# Side-chain swaps in a minibinder against a DUF2018 domain-containing protein

The target is a DUF2018 domain-containing protein.

Target sequence: MVYEDDDDFLMGTPQSKFFDILFHANRELVKNKLLQCIDRYNAMELLLEKTLGEAVLEEQIQGTLLGNPDAILERNNNLFIALMGDILSQNE

Starting binder sequence: SAEELSKALIAKLREEYEKAEDPVLKRHIGDLGLLANYVLVKLEAGTLSAETKKNAFFVMEMLAQKISKRSGSSEILDMFLALAKASQ

Structure prediction before any mutation:
Amino acid sequence: MVYEDDDDFLMGTPQSKFFDILFHANRELVKNKLLQCIDRYNAMELLLEKTLGEAVLEEQIQGTLLGNPDAILERNNNLFIALMGDILSQNE
Amino acid sequence: SAEELSKALIAKLREEYEKAEDPVLKRHIGDLGLLANYVLVKLEAGTLSAETKKNAFFVMEMLAQKISKRSGSSEILDMFLALAKASQ
């Protein structure tokens, strides 16, 4: 499908607008936000590894991703919006 | 209603988007329009969570303030603030 008369108003998603804002943001702010996300990811993995073990955890993560695509998309969109707010508020 | 105010804001943003020649202003208007439409779709579907509303309205307010500052008109900001009040 090719759009012949694109209406570029309202084009995009929370994901695409997040990256648009990110590309115009302070580099140190972006770095710090990414490091925070990485730390949080590892904290959650450490907590779950204690109960499930590494192999079962990985299997359940993959199963969750494959079985819940709409829920993951919705959670991703909300997180993109929250991160937009963090970046805009700190970028003056 | 919040739905009617969202539609009015989006219509105004489309009008201002097409008029804007300043690429930074045009970008802010587009970003606000996308978020307003995202909120409207969820309002119409009855699926706008409290967390999504809080996050989206925070970003929308900041964009509306940037638009007001850069354009010299508070009309978009005033329309957003009316929407925010109606959405409480």

All structures and binding effects described here are predicted by computation, and none is measured.

## Helix 2 and the neighboring edge of helix 1

Variant 1 makes the swaps R27Y+D31Q in the starting binder, where R27 rests against target H24 and D31 forms a salt bridge with target K17 while lying near the like-charged target D20. As long as this pair is included, the binder is predicted to underperform the starting design, which remains the running best. Y27 now meets target D20, Q31 touches target K17 and I21, and binder Y17 stops packing against target D8. Losing the salt bridge may cost more than relieving the repulsion gains.

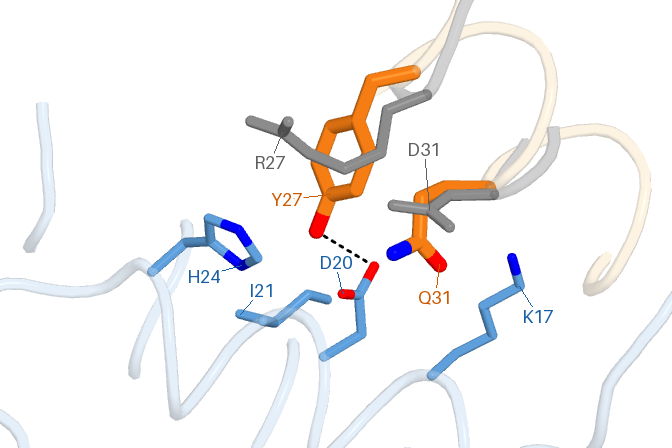
D31Q+R27Y beside target K17, D20, I21 and H24, with old side chains in gray, new ones in orange and target residues in blue. Throughout, dashed lines are the polar contacts of just the one model drawn; the discussion ignores those that don't recur across predictions.

Variant 2 carries Y17M+Y38R. Binder Y17 hydrogen-bonds to target D8 and lies against D8 and F9, while binder Y38 covers target P14 and I81. The predicted grip on the target loosens sharply. No reliable binding pose emerges, so the new contacts are unknown. Removing both rings, and placing a charge against a nonpolar patch, could account for the drop.

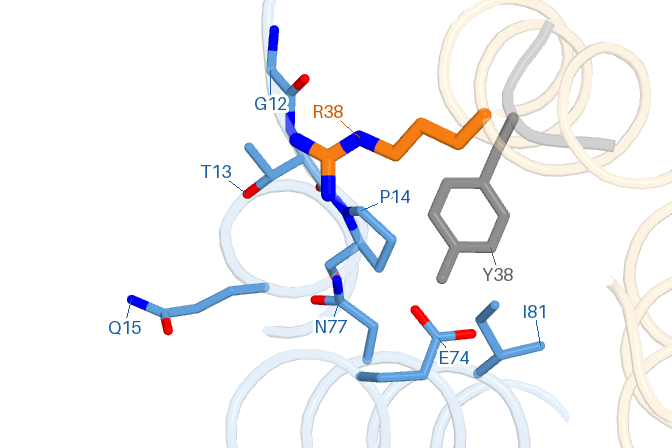
Y38R, with the variant laid onto the earlier design's pose, near target P14, E74, N77 and I81.

Variant 3 introduces N37W in helix 2, where the asparagine touches target L10. With N37W, the modelled complex seems more tightly bound, and this becomes the running best. W37 has the same partner, so the contacts alone do not explain the gain. A broad indole ring plausibly buries a leucine better than a small polar amide does.

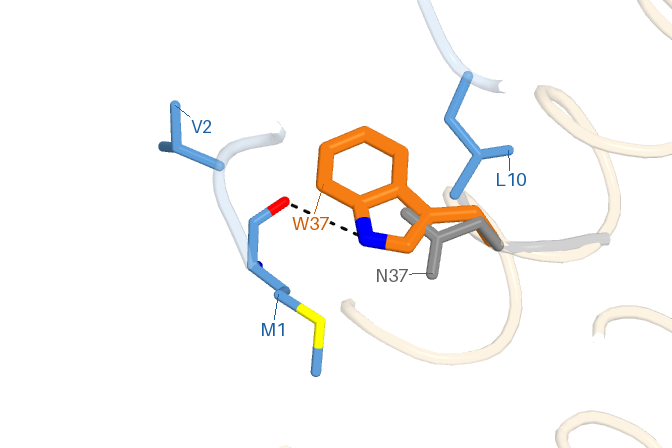
N37W beside target M1, V2 and L10.

## Helices 1 and 3 and the face between them

Variant 4 combines Y17H+E51M. Binder Y17 engages target D8 and F9, and binder E51 both touches and hydrogen-bonds to target N78. The prediction is a binder likely looser than the running best. H17 retains only target F9, and M51 stays against target N78 without the hydrogen bond. Either lost polar interaction could be responsible.

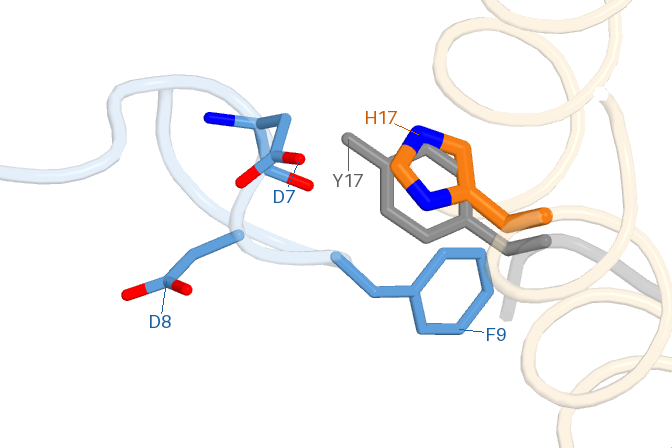
Y17H beside target D7, D8 and F9.

Variant 5 carries L34M+L63V. Binder L34 lies across target G12, T13 and K17, and binder L63 meets target L88. As long as these swaps are present, the binder is expected to fall short of the running best. M34 contacts target T13, P14 and K17, V63 only grazes target L88, and binder Y17 loses its packing against target D8. The shorter valine may leave a gap, although the flexible methionine could also contribute.

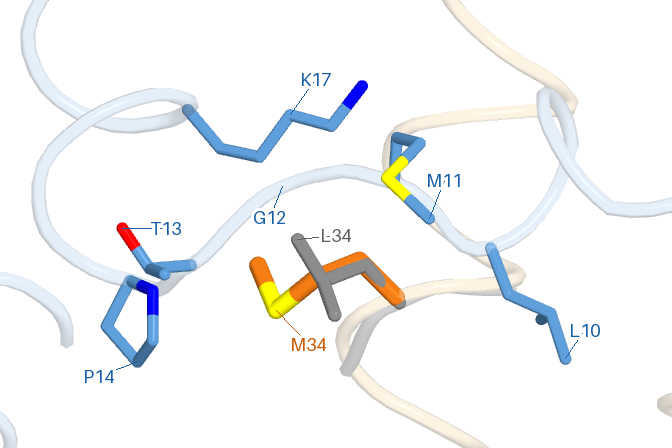
L34M beside target G12, T13, P14 and K17.

Variant 6 introduces R14I+V59I. Binder R14 leans on target F9, and binder V59 sits against target I81 and M84. The computed grip of this variant weakens greatly. The binder cannot be placed with confidence, leaving no contacts to interpret. Crowding at position 59 and loss of a positive charge near the target's acidic N-terminal stretch are both possible causes.

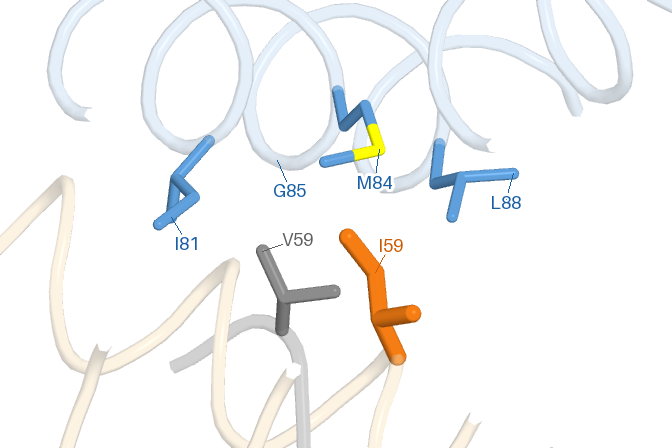
V59I beside target I81, M84, G85 and L88.

Variant 7 makes the single swap Y17L, replacing the helix 1 tyrosine that hydrogen-bonds to target D8 and rests on D8 and F9. With Y17L, the predicted complex seems more loosely bound. L17 keeps target F9, which binder I10 now also touches, but no longer reaches target D8. This suggests that nonpolar contact with F9 does not replace what the long, hydroxyl-tipped ring provides.

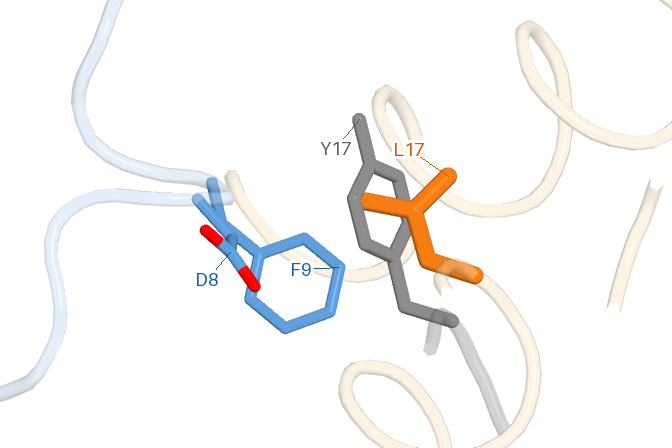
Y17L beside target D8 and F9.

Variant 8 carries W37N+S68A. Binder W37 covers target L10, whereas binder S68, in helix 3, has no consistent target partner. The binder is computed to be likely looser than the running best. N37 still touches target L10, and A68 makes no lasting contact. Because variant 3 isolates the opposite swap at position 37, loss of the indole is the probable cause.

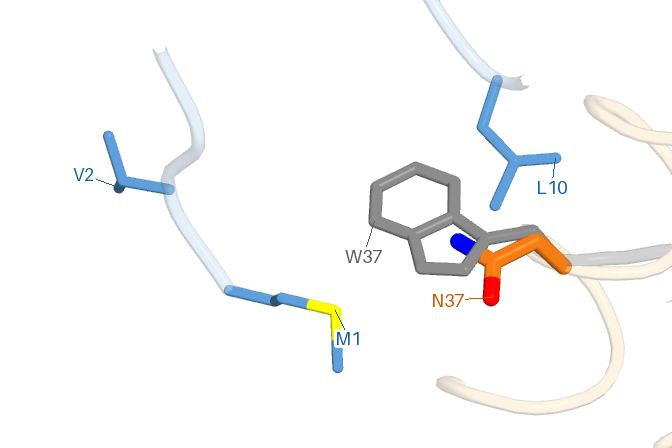
W37N beside target M1, V2 and L10.

## Helix 3 along the target's C-terminal helix

Variant 9 places V59W where the valine meets target I81 and M84. As long as V59W is included, the binder is predicted to trail the running best by a wide margin. No dependable pose is found. The likeliest inference is that tryptophan is too bulky for the space between the two helices.

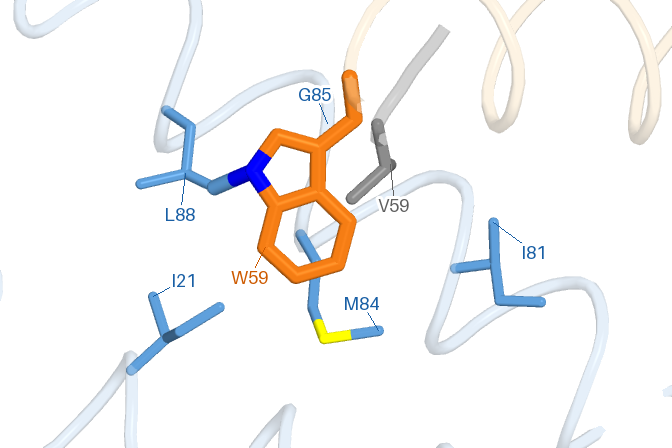
V59W beside target I21, I81, M84, G85 and L88.

Variant 10 combines E51H+V59N, replacing the glutamate bonded to target N78 and the valine against target I81 and M84. The modelled grip on the target loosens. The binder shifts: H51 has no stable partner, and N59 touches target G85 and S89 and hydrogen-bonds to target D86 and S89. Binder L13, Y17 and R27 lose their packing against target F9, D8 and H24, respectively. The new hydrogen bonds apparently do not repay the disruption elsewhere.

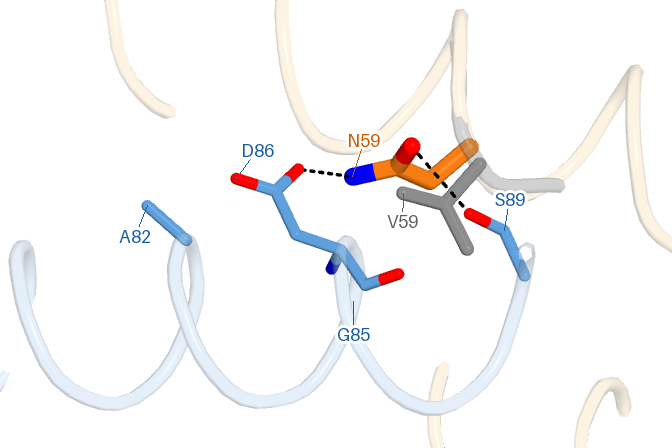
V59N, with the old binder laid onto the new pose, near target A82, G85, D86 and S89.

## The target's G12–T13 loop and the helices around it

Variant 11 introduces L13A+L34F. Binder L13 touches target F9, and binder L34 spans target G12, T13 and K17. With this pair, the predicted complex seems far more tightly bound, and both swaps join N37W in the running best. A13 still touches target F9, while F34 keeps the leucine's partners and adds target P14. A flat ring probably suits the exposed glycine backbone and the proline, although the effects of the two swaps are not separated.

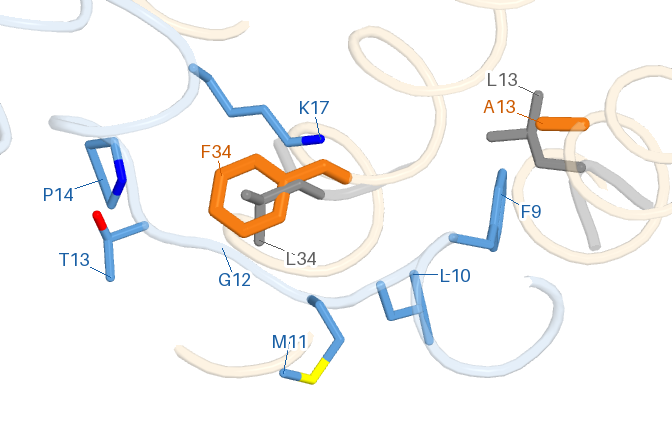
L13A+L34F beside target F9, G12, T13, P14 and K17.

Variant 12 makes the swap M62L in helix 3, where the methionine lies against target L88 and S89. Predicted binding is likely on par with the running best, which keeps M62. L62 holds the same partners and adds target G85. The site appears to accept either medium-sized nonpolar side chain.

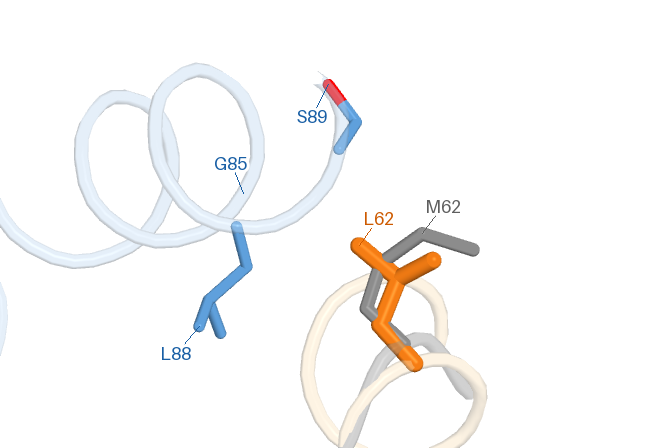
M62L beside target G85, L88 and S89.

Variant 13 carries F34L+T52M. Binder F34 covers target G12, T13, P14 and K17, and binder T52 only brushes target E74 and N78. As long as both swaps are included, the binder is expected to underperform the running best. L34 gains target L10 but loses P14, M52 reaches target N77, N78 and I81, and binder Y38 now touches and hydrogen-bonds to target N77. Read alongside variant 11, this suggests that the ring at position 34 outweighs the added contacts, though T52M may carry its own cost.

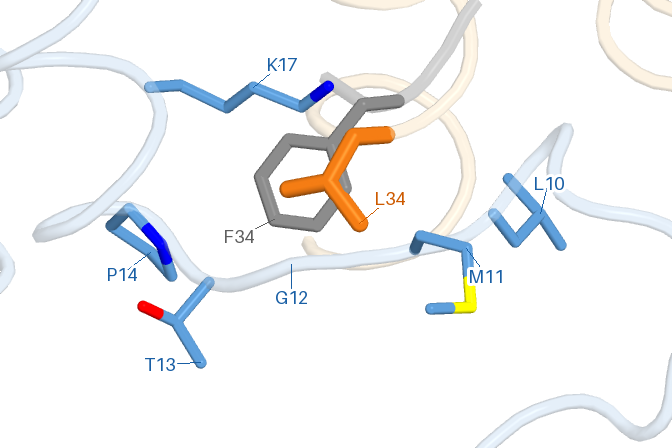
F34L beside target L10, G12, T13, P14 and K17.

Variant 14 combines K12Y+V59A. Binder K12, in helix 1, has no persistent target contact, and binder V59 meets target I81 and M84. The predicted grip tightens, and both swaps are carried forward in the running best. Y12 likewise finds no steady partner, and A59 only skims target I81, G85 and L88. Binder R14 gains packing and a salt bridge with target D7, while binder E18 comes near the like-charged target D8. A smaller residue at position 59 may let the binder settle more favorably, but a contribution from K12Y cannot be excluded.

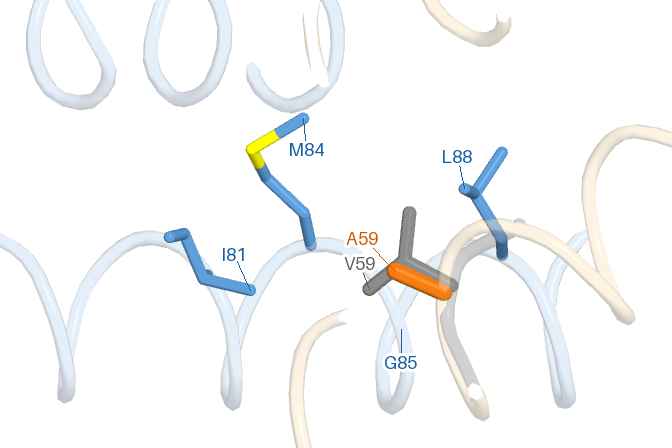
V59A beside target I81, M84, G85 and L88.

Variant 15 introduces R27K+F34Y. Binder R27 rests on target H24, and binder F34 at this stage covers target L10, G12, T13, P14 and K17. With these swaps, the modelled complex seems about as tightly bound, and neither is retained. K27 moves to target D20, Y34 keeps all the phenylalanine's partners, and binder Y17 gains packing against target D8. The ring seems to be what matters at position 34, with the hydroxyl tolerated.

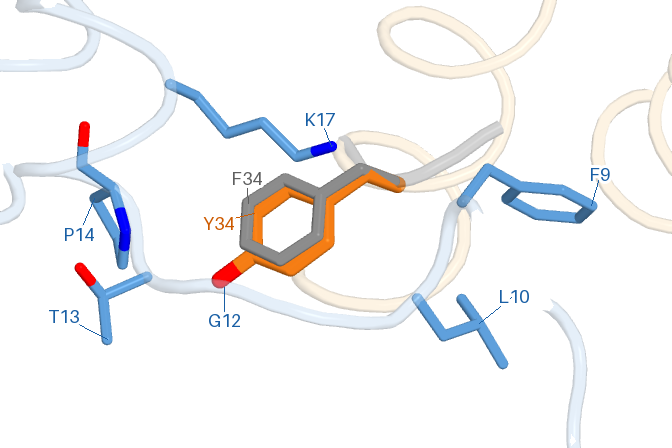
F34Y beside target L10, G12, T13, P14 and K17.

Variant 16 places G33K in helix 2, where the glycine makes only glancing contact with target F9 and L10. The binder is predicted to be likely looser than the running best. K33 scarcely reaches target D7, binder R14 trades its contacts with target D7 for a salt bridge to target D6, and binder A13 loses target F9. The long lysine may displace this segment of the target despite complementing its charge.

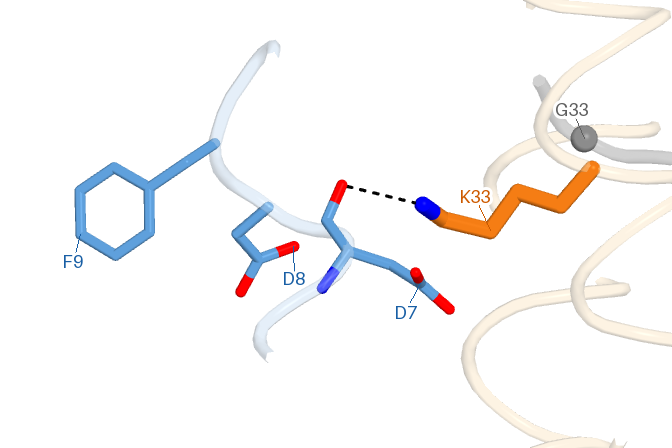
G33K beside target D7, D8 and F9.

## The whole interface

The best design overall is variant 14, which carries K12Y+L13A+L34F+N37W+V59A. It is predicted to bind far better than the starting design, and its interface is modelled with confidence.

Final binder sequence: SAEELSKALIAYAREEYEKAEDPVLKRHIGDLGFLAWYVLVKLEAGTLSAETKKNAFFAMEMLAQKISKRSGSSEILDMFLALAKASQ

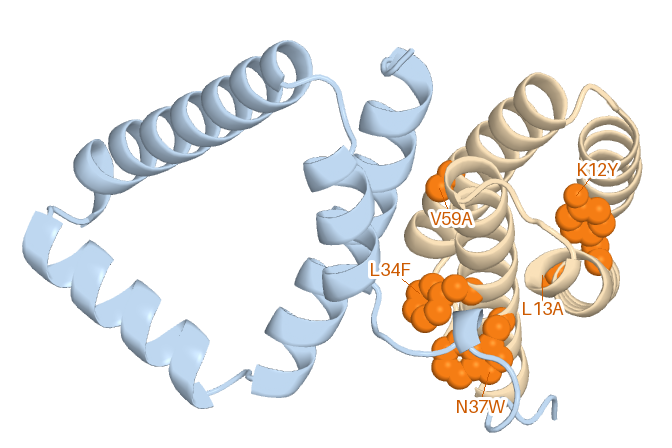
The whole final complex, with the target in pale blue, the binder in pale orange and side chains that differ from the start as orange spheres.

The predictions favor an aromatic face on binder helix 2: phenylalanine or tyrosine at position 34 over the target's G12–T13 loop and P14, W37 on target L10, and Y38 on target P14 and I81. Of these, only W37 is supported by a swap made alone. On helix 1, they favor tyrosine at position 17 beside target F9, although its hydrogen bond to target D8 is absent from the final model. Binder R14 pairs with target D7, and alanine suffices at position 13.

Along the target's C-terminal helix, the favored design has a small nonpolar residue at binder position 59, methionine or leucine at 62, and leucine at 63 against target L88. Binder L35 covers target I81 and M84, binder E51, T52 and N55 hydrogen-bond to target N78, and binder K42 forms a salt bridge with target E74, though none of these contacts is tested in isolation.

The predictions disfavor bulk at binder position 59, leucine at 17 and lysine at 33. With less certainty, because the swaps come in pairs, they also argue against a polar residue at 59, a charge at 38, a shorter side chain at 63, and removing the charged groups of R14, D31 or E51.